Tuning a nanobody against a DUF3221 protein

The target, a DUF3221 domain-containing protein from Mesobacillus subterraneus: MALKYIFISLLFLLSGCSDSINAPRTDNPTVKEMLSLNADADLFVAEGYVFSNASHVDWVNEYEYELGEQVGEITKQADTHWEFEDWTASSLPVGTRIYATNAPFYIAIVNGHEIPYIKLVEG

The starting nanobody: QVQLVESGGGLVQAGGSLRLSCAASGSISNAFAAGWYRQAPGKQRELVAAILFSGYIHYADSVKGRFTLSRDNAKNTVYLQMNSLKPEDTAVYYCNVADFREYWGQGTQVTVSS

The site combined a helix bearing the target's Met34 and Leu37, a stretch from His56 to Tyr63 with Trp59 in its middle, the loop residues Pro29 and Pro104, and the tail from Ile118 to Gly123. The nanobody met it with all three CDR loops and part of its framework. Numbering runs sequentially along each chain, with no antibody scheme. Every structure and binding outcome here was computed, and none was measured. Each variant was built on the baseline, the best design up to that point.

The first variant was F32L + R101N. The binder's Phe32, in CDR1, lay against the target's Met34, Ser52, His56, Ile118 and Leu120, while Arg101 in CDR3 only grazed target His56. Predicted binding improved, and this became the baseline. Leu32 kept just the contact with target Ser52, and Asn101 remained peripheral. The smaller side chain may have fitted more comfortably, but the contacts did not explain the gain, and neither mutation was tested alone.

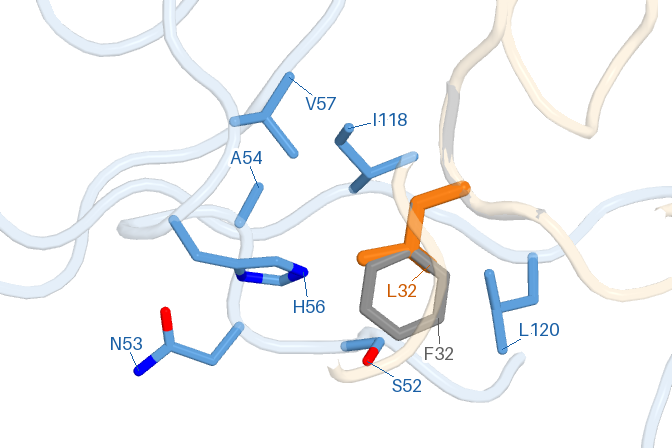
F32L near target Ser52, His56 and Ile118, with the old binder overlaid on the new pose, the old side chain gray, the new one orange and target residues blue. Each close-up shows one of several predicted models, with close polar atoms joined by dashes; some don't hold up in repeat predictions, and the text doesn't count them.

L32Q put an amide in place of the binder's leucine beside target Ser52. The modelled interface deteriorated sharply, and the variant was dropped. No reliable binding pose emerged. Glutamine probably paid a price for shedding water in a spot that suited a hydrocarbon.

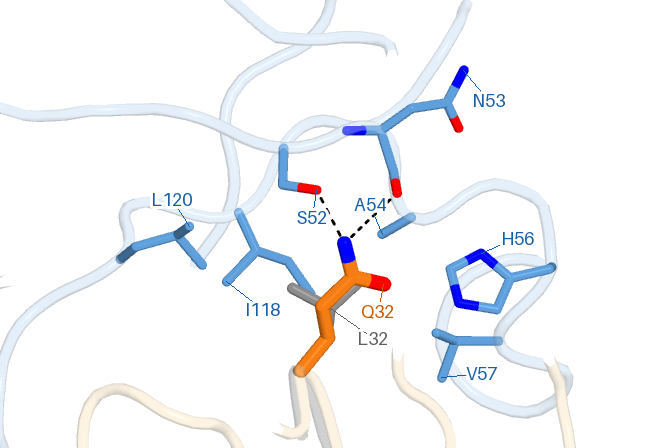
L32Q with target Ser52, His56, Val57 and Ile118.

Next came N30F + S54D + D99G + F100M. In CDR1, Asn30 touched target Leu37. In CDR2, Ser54 met target Val121 and made a backbone hydrogen bond with Gly123. In CDR3, the backbone of Asp99 bonded to target His56, and Phe100 rested on target Met34, Leu37, Asn38 and Ala41. By the model, this variant was far less likely to bind, so the baseline stood. It could not be placed with confidence, and with all three loops altered, no one mutation could be blamed.

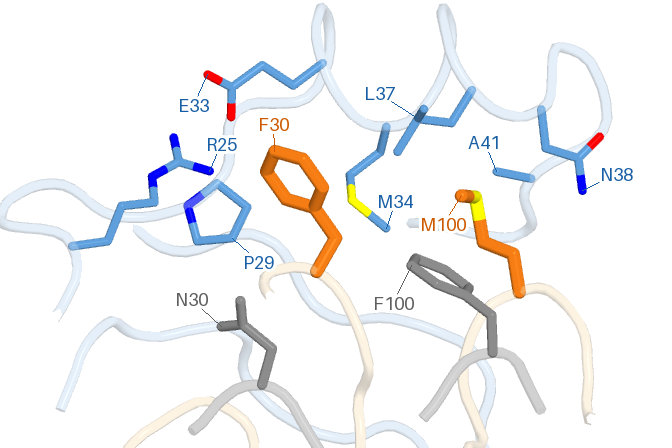
F100M and N30F near target Pro29, Met34, Leu37 and Asn38.

F53Y + S54A changed neighbors in CDR2: Phe53, which covered target Pro29, Leu120 and Val121, and Ser54, beside target Val121 and Gly123. Predicted binding was reduced, and the pair was discarded. Tyr53 kept the ring's contacts and hydrogen-bonded to target Glu122, but Ala54 barely reached the tail and lacked the backbone bond. That suggested the loss lay at position 54.

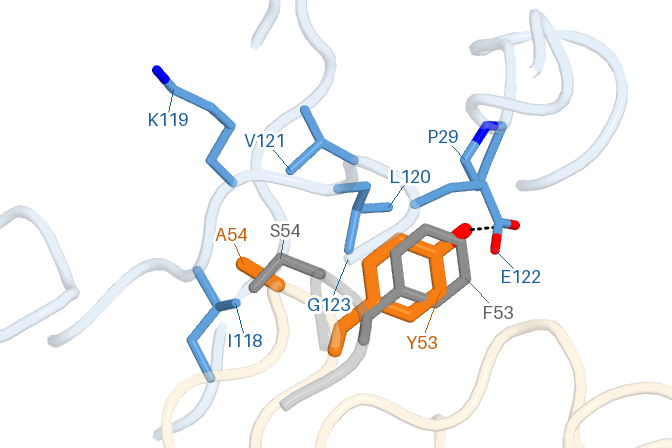
F53Y and S54A beside target Pro29 and the Leu120 to Gly123 segment.

S54Q lengthened the same binder serine, which touched target Val121 and Gly123. The modelled interface improved, giving a new baseline. Gln54 stayed against target Val121 and hydrogen-bonded to the backbone of target Pro104, a reach serine probably could not manage. Binder Ala33 picked up target Val57, and binder Leu52 picked up target Ile118. The framework's Tyr37 and Arg45 lost their links to target Asp58 and Trp59, including a salt bridge, apparently an affordable trade.

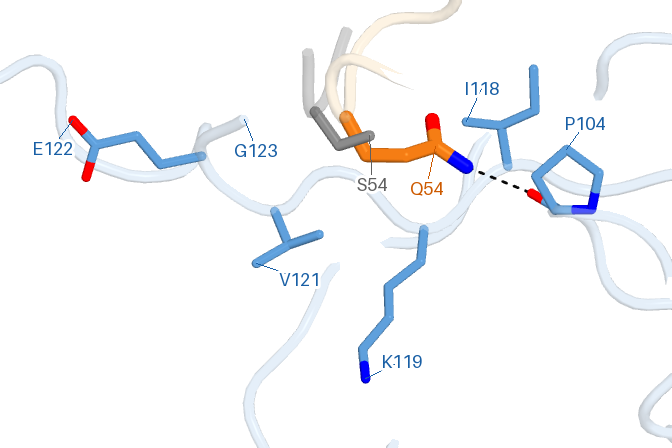
S54Q among target Pro104, Val121 and Gly123.

H58K replaced the CDR2 histidine lying against target Trp59 and Tyr63. Predicted binding was essentially unchanged, and the baseline kept histidine. Lys58 touched both rings, as its long aliphatic stem can, while binder Tyr56 gained contact with target Trp59 and a hydrogen bond to Tyr63. Either side chain seemed to serve.

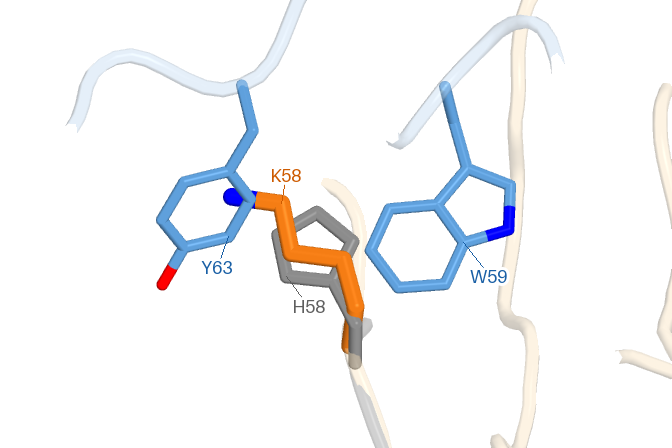
H58K beside target Trp59 and Tyr63.

L52F + Y56I moved an aromatic ring within CDR2. Leu52 had touched target Trp59, Pro104 and Ile118, and Tyr56 had touched target Pro104. The modelled interface deteriorated badly, and neither mutation was kept. Phe52 added target Phe105, Ile56 still met Pro104, and framework links to the target returned, although binder Ala33 lost target Val57. The contacts offered no clear explanation; crowding at 52 or the missing ring at 56 could have been responsible.

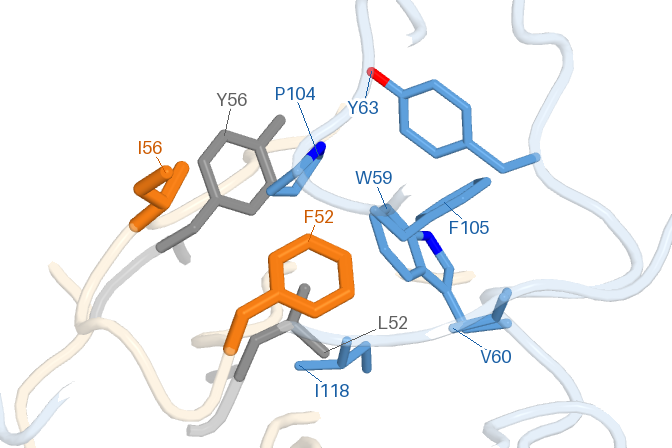
L52F and Y56I around target Trp59, Pro104 and Phe105.

Y56F + E102Q removed a hydroxyl from the binder's Tyr56, on target Pro104, and a charge from its Glu102, which sat in CDR3 near the likewise negative target Asp58. The model rated this variant more likely to bind, and it took over as baseline. Phe56 met both target Trp59 and Pro104, and Gln102 hydrogen-bonded to the backbone of target His56. Better packing and relief of repulsion were both plausible, and could not be separated.

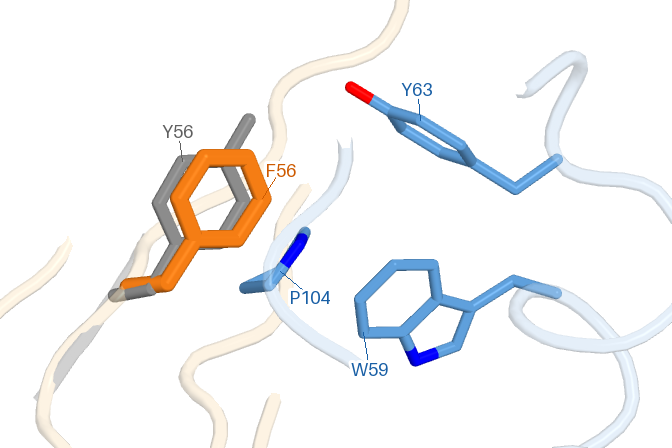
Y56F with target Trp59, Tyr63 and Pro104.

In N30V + F53W + Q54W + F100A, the outgoing binder residues were Asn30, now just brushing target Pro29; Phe53, on target Pro29, Leu120 and Val121; Gln54, bonded to target Pro104; and Phe100, on the target's Met34 helix. Predicted binding fell steeply, and the baseline held. The model found no dependable pose. Adjacent tryptophans may have been too bulky, and alanine could hardly cover the helix.

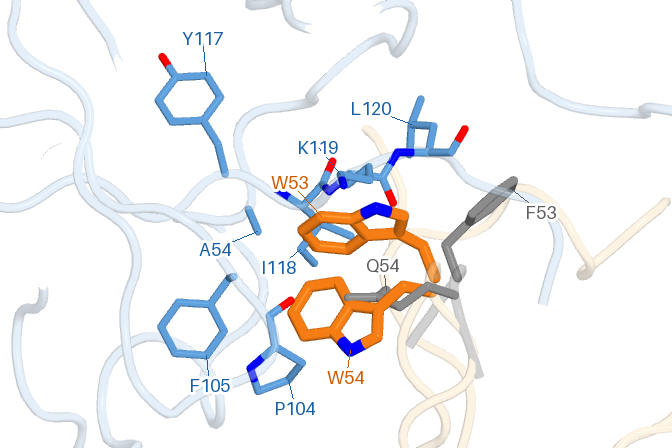
F53W and Q54W overlaid on the earlier design's pose, near target Pro104, Phe105 and Ile118.

H58K was then tried on the newer baseline, where binder His58 still touched target Trp59 and Tyr63. Again predicted binding hardly moved, and histidine stayed. Lys58 met only Trp59 this time, hinting that its contact with Tyr63 counted for little.

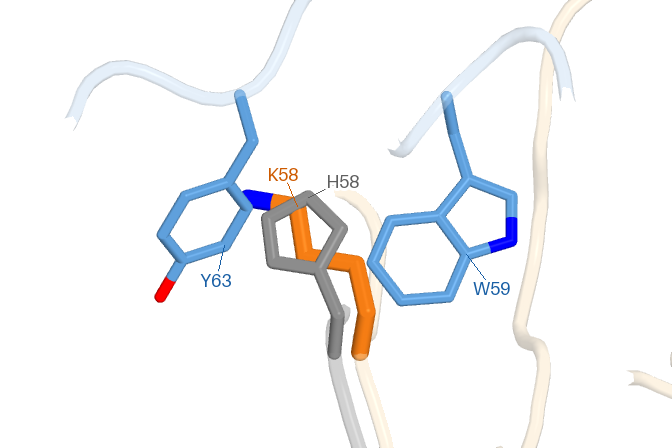
H58K with target Trp59 and Tyr63.

N30L + L52F + Q54S + F100Y altered the binder's Asn30 near target Pro29, Leu52 on target Trp59, Pro104 and Ile118, Gln54 at the target's Pro104 backbone, and Phe100 on the helix. This design was much less likely to bind, by the model, and was set aside. Leu30 reached target Leu37, and Phe52 added target Val60 and Phe105. However, Ser54 lacked the hydrogen bond, Tyr100 lost target Met34 and Leu37, and binder Leu32 and Ala33 lost their partners. Those losses probably outweighed the additions.

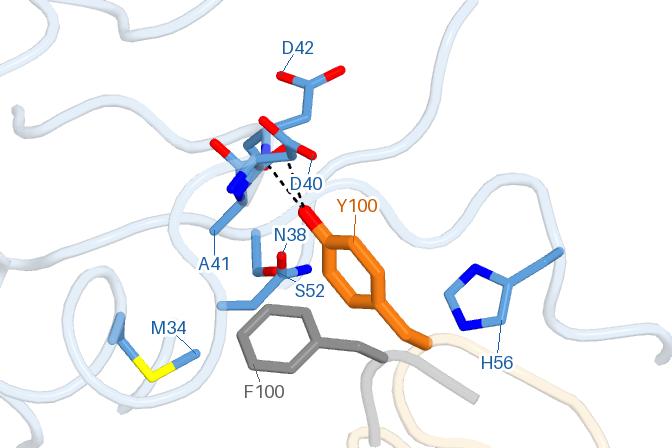
F100Y near target Met34, Asn38 and Ala41.

N30T changed only the CDR1 asparagine that skimmed target Pro29. Predicted binding stayed about level, so it was not carried forward. Thr30 touched target Leu37 and binder Phe53 gained target Glu122, but these contacts seemed to add little.

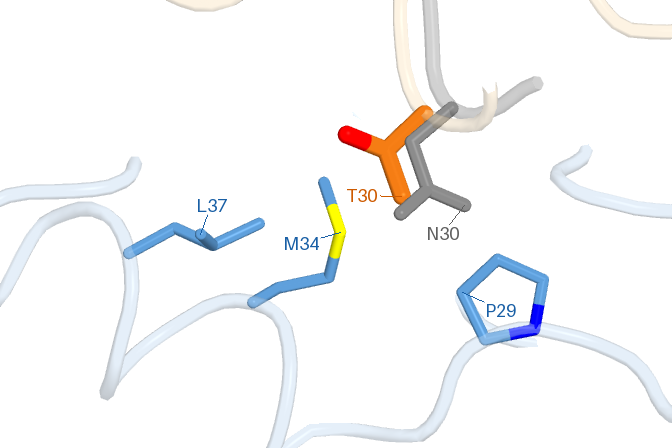
N30T near target Pro29, Met34 and Leu37.

L32I + G55F + F56Y + A98G involved the binder's Leu32 on target Ser52, Phe56 on target Trp59 and Pro104, and two fringe residues: Gly55 near target Gly123, and Ala98 near target His56 and Val57. The modelled interface deteriorated severely, leaving the baseline in place. There was no trustworthy pose to inspect. Removing one glycine and adding another may have disturbed the loop shapes, though any of the mutations could have contributed.

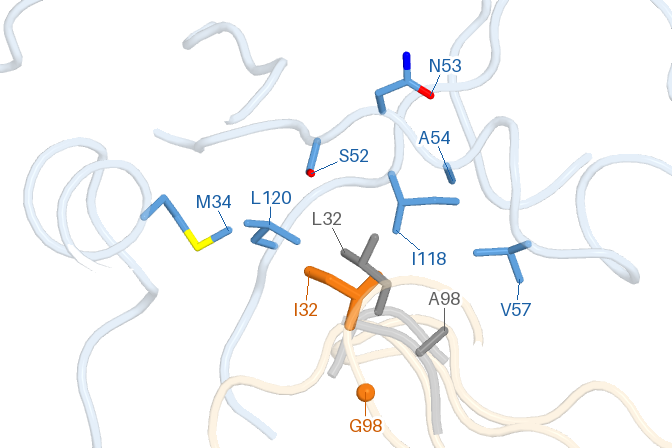
L32I and A98G near target Ser52, Val57 and Ile118.

N30I + A31I + F53Y + H58K changed the binder's Asn30, barely at target Pro29; Ala31, with no lasting contact; Phe53, on target Pro29, Leu120 and Val121; and His58, on target Trp59 and Tyr63. Predicted binding improved, and all four mutations entered the baseline. Ile30 spanned target Pro29 and Leu37, Tyr53 added target Glu122, Lys58 kept both rings, and Ile31 still had no steady partner. Binder Ser29 gained target Leu37, and target Ile118 passed from binder Leu52 to Leu32. Broader nonpolar packing by CDR1 was a plausible cause, though it was not isolated.

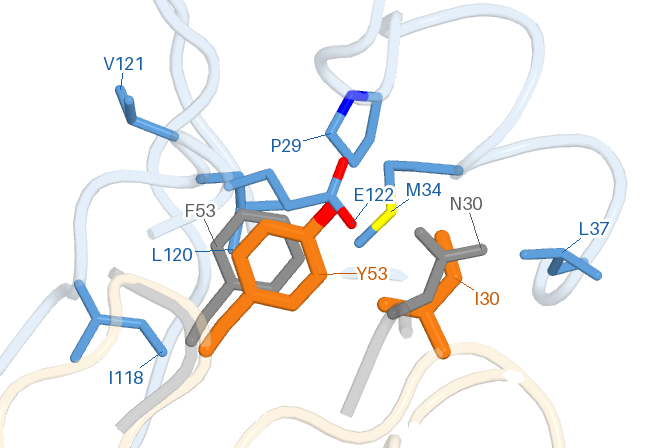
F53Y and N30I among target Pro29, Leu37, Leu120 and Glu122.

S29D + F56L replaced the binder's Ser29, against target Leu37, and Phe56, which now touched target Trp59, Tyr63 and Pro104. The model judged binding less likely, and the pair was rejected. Asp29 still met target Leu37, but Leu56 held only Pro104, and binder Ile30, Leu32 and Leu52 each lost a partner. Leucine probably could not span the same surface as the ring, and a charge beside a nonpolar residue may have added to the cost.

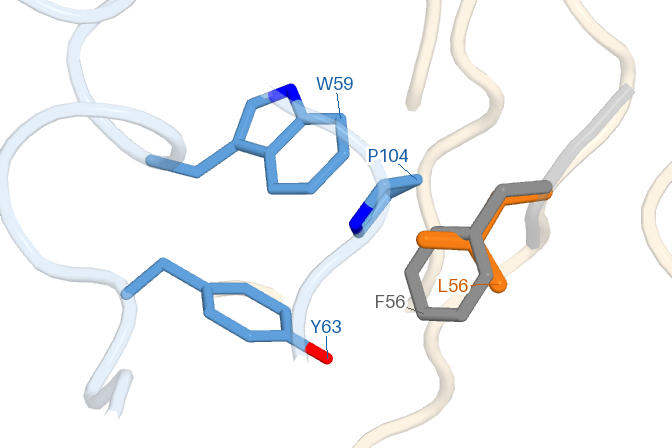
F56L with target Trp59, Tyr63 and Pro104.

Y53S + F100E exchanged two binder rings for polar groups: Tyr53, on target Pro29 and Leu120 through Glu122, and Phe100, on target Met34, Leu37, Asn38 and Ala41. Predicted binding was reduced, and the baseline was retained. Ser53 packed only against target Leu120, with a hydrogen bond to the Val121 backbone, while Glu100 lost target Met34 and Leu37. The new bond apparently did not repay the lost hydrophobic cover.

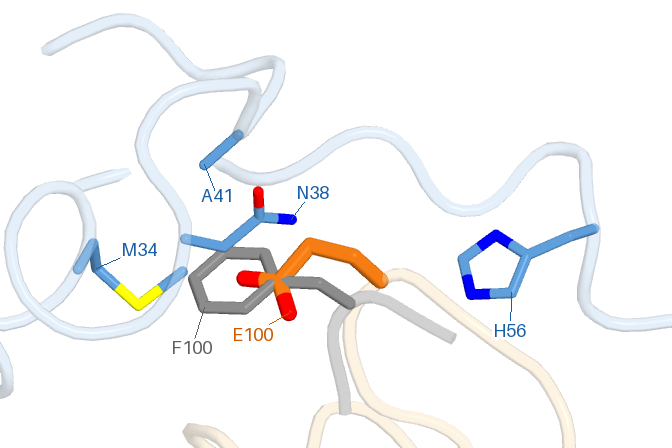
F100E near target Met34, Asn38 and Ala41, with the old binder overlaid on the new pose.

Y53V + F100M gave the same binder positions, facing the target's tail and helix, nonpolar side chains without rings. The modelled interface deteriorated, so both rings stayed. Val53 touched only target Leu120, Met100 lost target Leu37, and binder Ile30 lost it too. Hydrophobicity alone seemed insufficient at one or both positions.

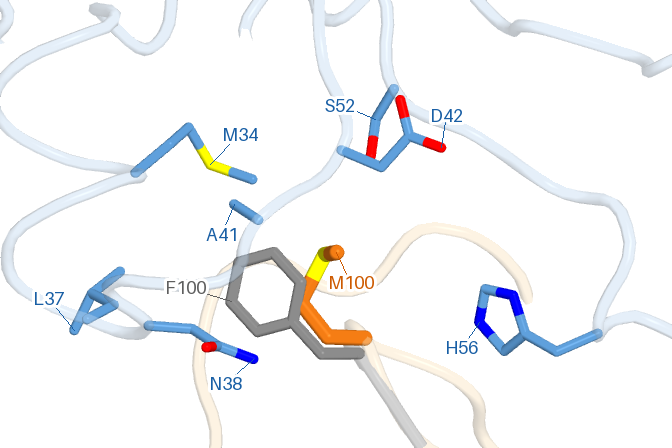
F100M beside target Met34, Leu37, Asn38 and Ala41.

L52I + Y53D + F56H + K58R reworked CDR2, where Leu52, Phe56 and Lys58 surrounded target Trp59 and Tyr53 covered the target's Pro29 and tail. Predicted binding dropped heavily, and the variant went no further. Ile52 kept target Trp59 and Pro104, but Asp53 scarcely touched the target, binder His56 had no steady contact, and Arg58 met only target Tyr63. Binder Gln54 also lost its hydrogen bond. The more polar loop had probably given up more packing than new CDR3 contacts could replace.

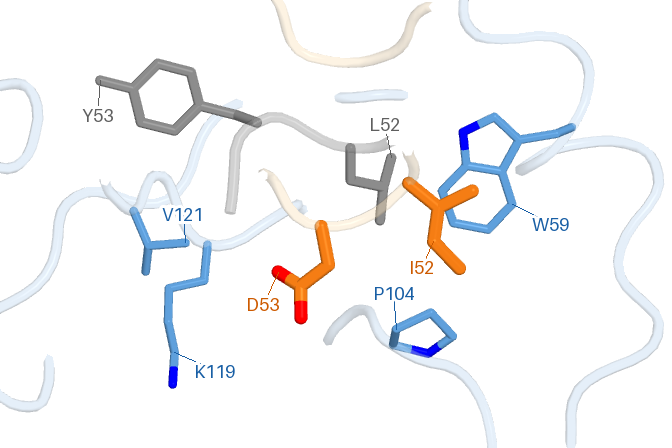
Y53D and L52I near target Trp59, Pro104 and Val121, with the old binder overlaid on the new pose.

N101S shortened the CDR3 asparagine that lightly touched target His56. The model saw no real difference in binding, and asparagine remained. Ser101 was just as marginal, consistent with a position at the edge of the interface.

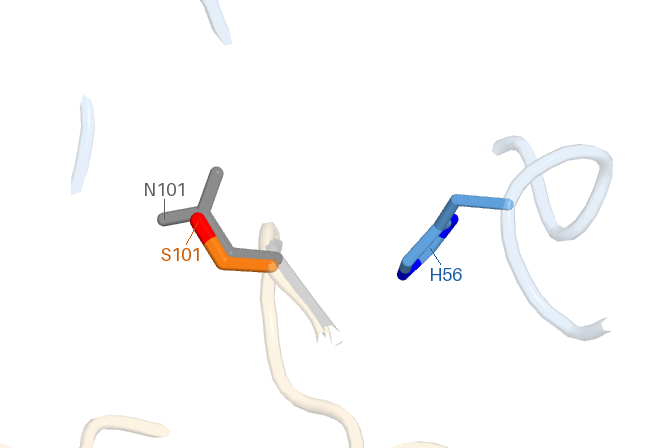
N101S near target His56.

The best design overall carried N30I + A31I + F32L + F53Y + S54Q + Y56F + H58K + R101N + E102Q. Its modelled interface was confident, and its predicted binding was far better than at the start.

Its sequence: QVQLVESGGGLVQAGGSLRLSCAASGSISIILAAGWYRQAPGKQRELVAAILYQGFIKYADSVKGRFTLSRDNAKNTVYLQMNSLKPEDTAVYYCNVADFNQYWGQGTQVTVSS

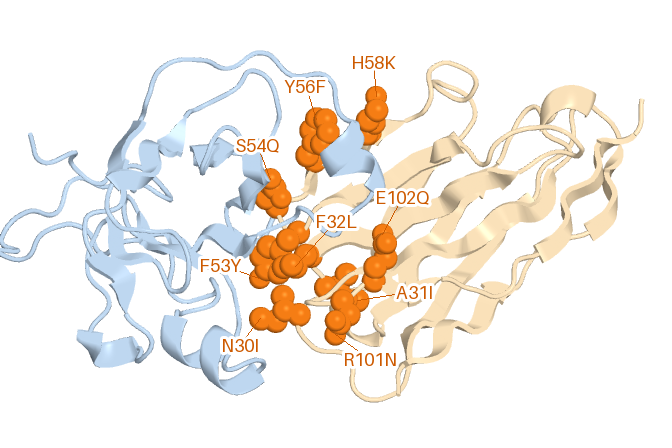
The whole final complex, with the target pale blue, the binder pale orange and the side chains that differ from the start shown as orange spheres.

For this target, the predictions favor a largely hydrophobic face with a few well-placed hydrogen bonds. Target Trp59 and its neighbors Tyr63 and Pro104 were covered by binder Leu47, Ala50, Leu52, Phe56 and either histidine or lysine at 58. An aromatic residue at binder position 53 suited target Pro29 and the tail, and Phe100 suited the Met34 helix, with Ile30 alongside. Support for these choices came mostly from combined mutations. Single mutations gave the clearest preferences: leucine over glutamine at binder position 32, and glutamine over serine at 54, where it reached the target's Pro104 backbone. The binder's Asp99 backbone and neutral Gln102 supplied hydrogen bonds at target His56.

The predictions argue against a polar replacement for binder Leu32 and against giving up the rings at 53, 56 and 100. More tentatively, they disfavor phenylalanine at binder position 52 and a negative charge at 102, close to target Asp58. Extra contacts alone were a poor guide to predicted binding, so the model favors side chains whose size and shape preserve the packing around them.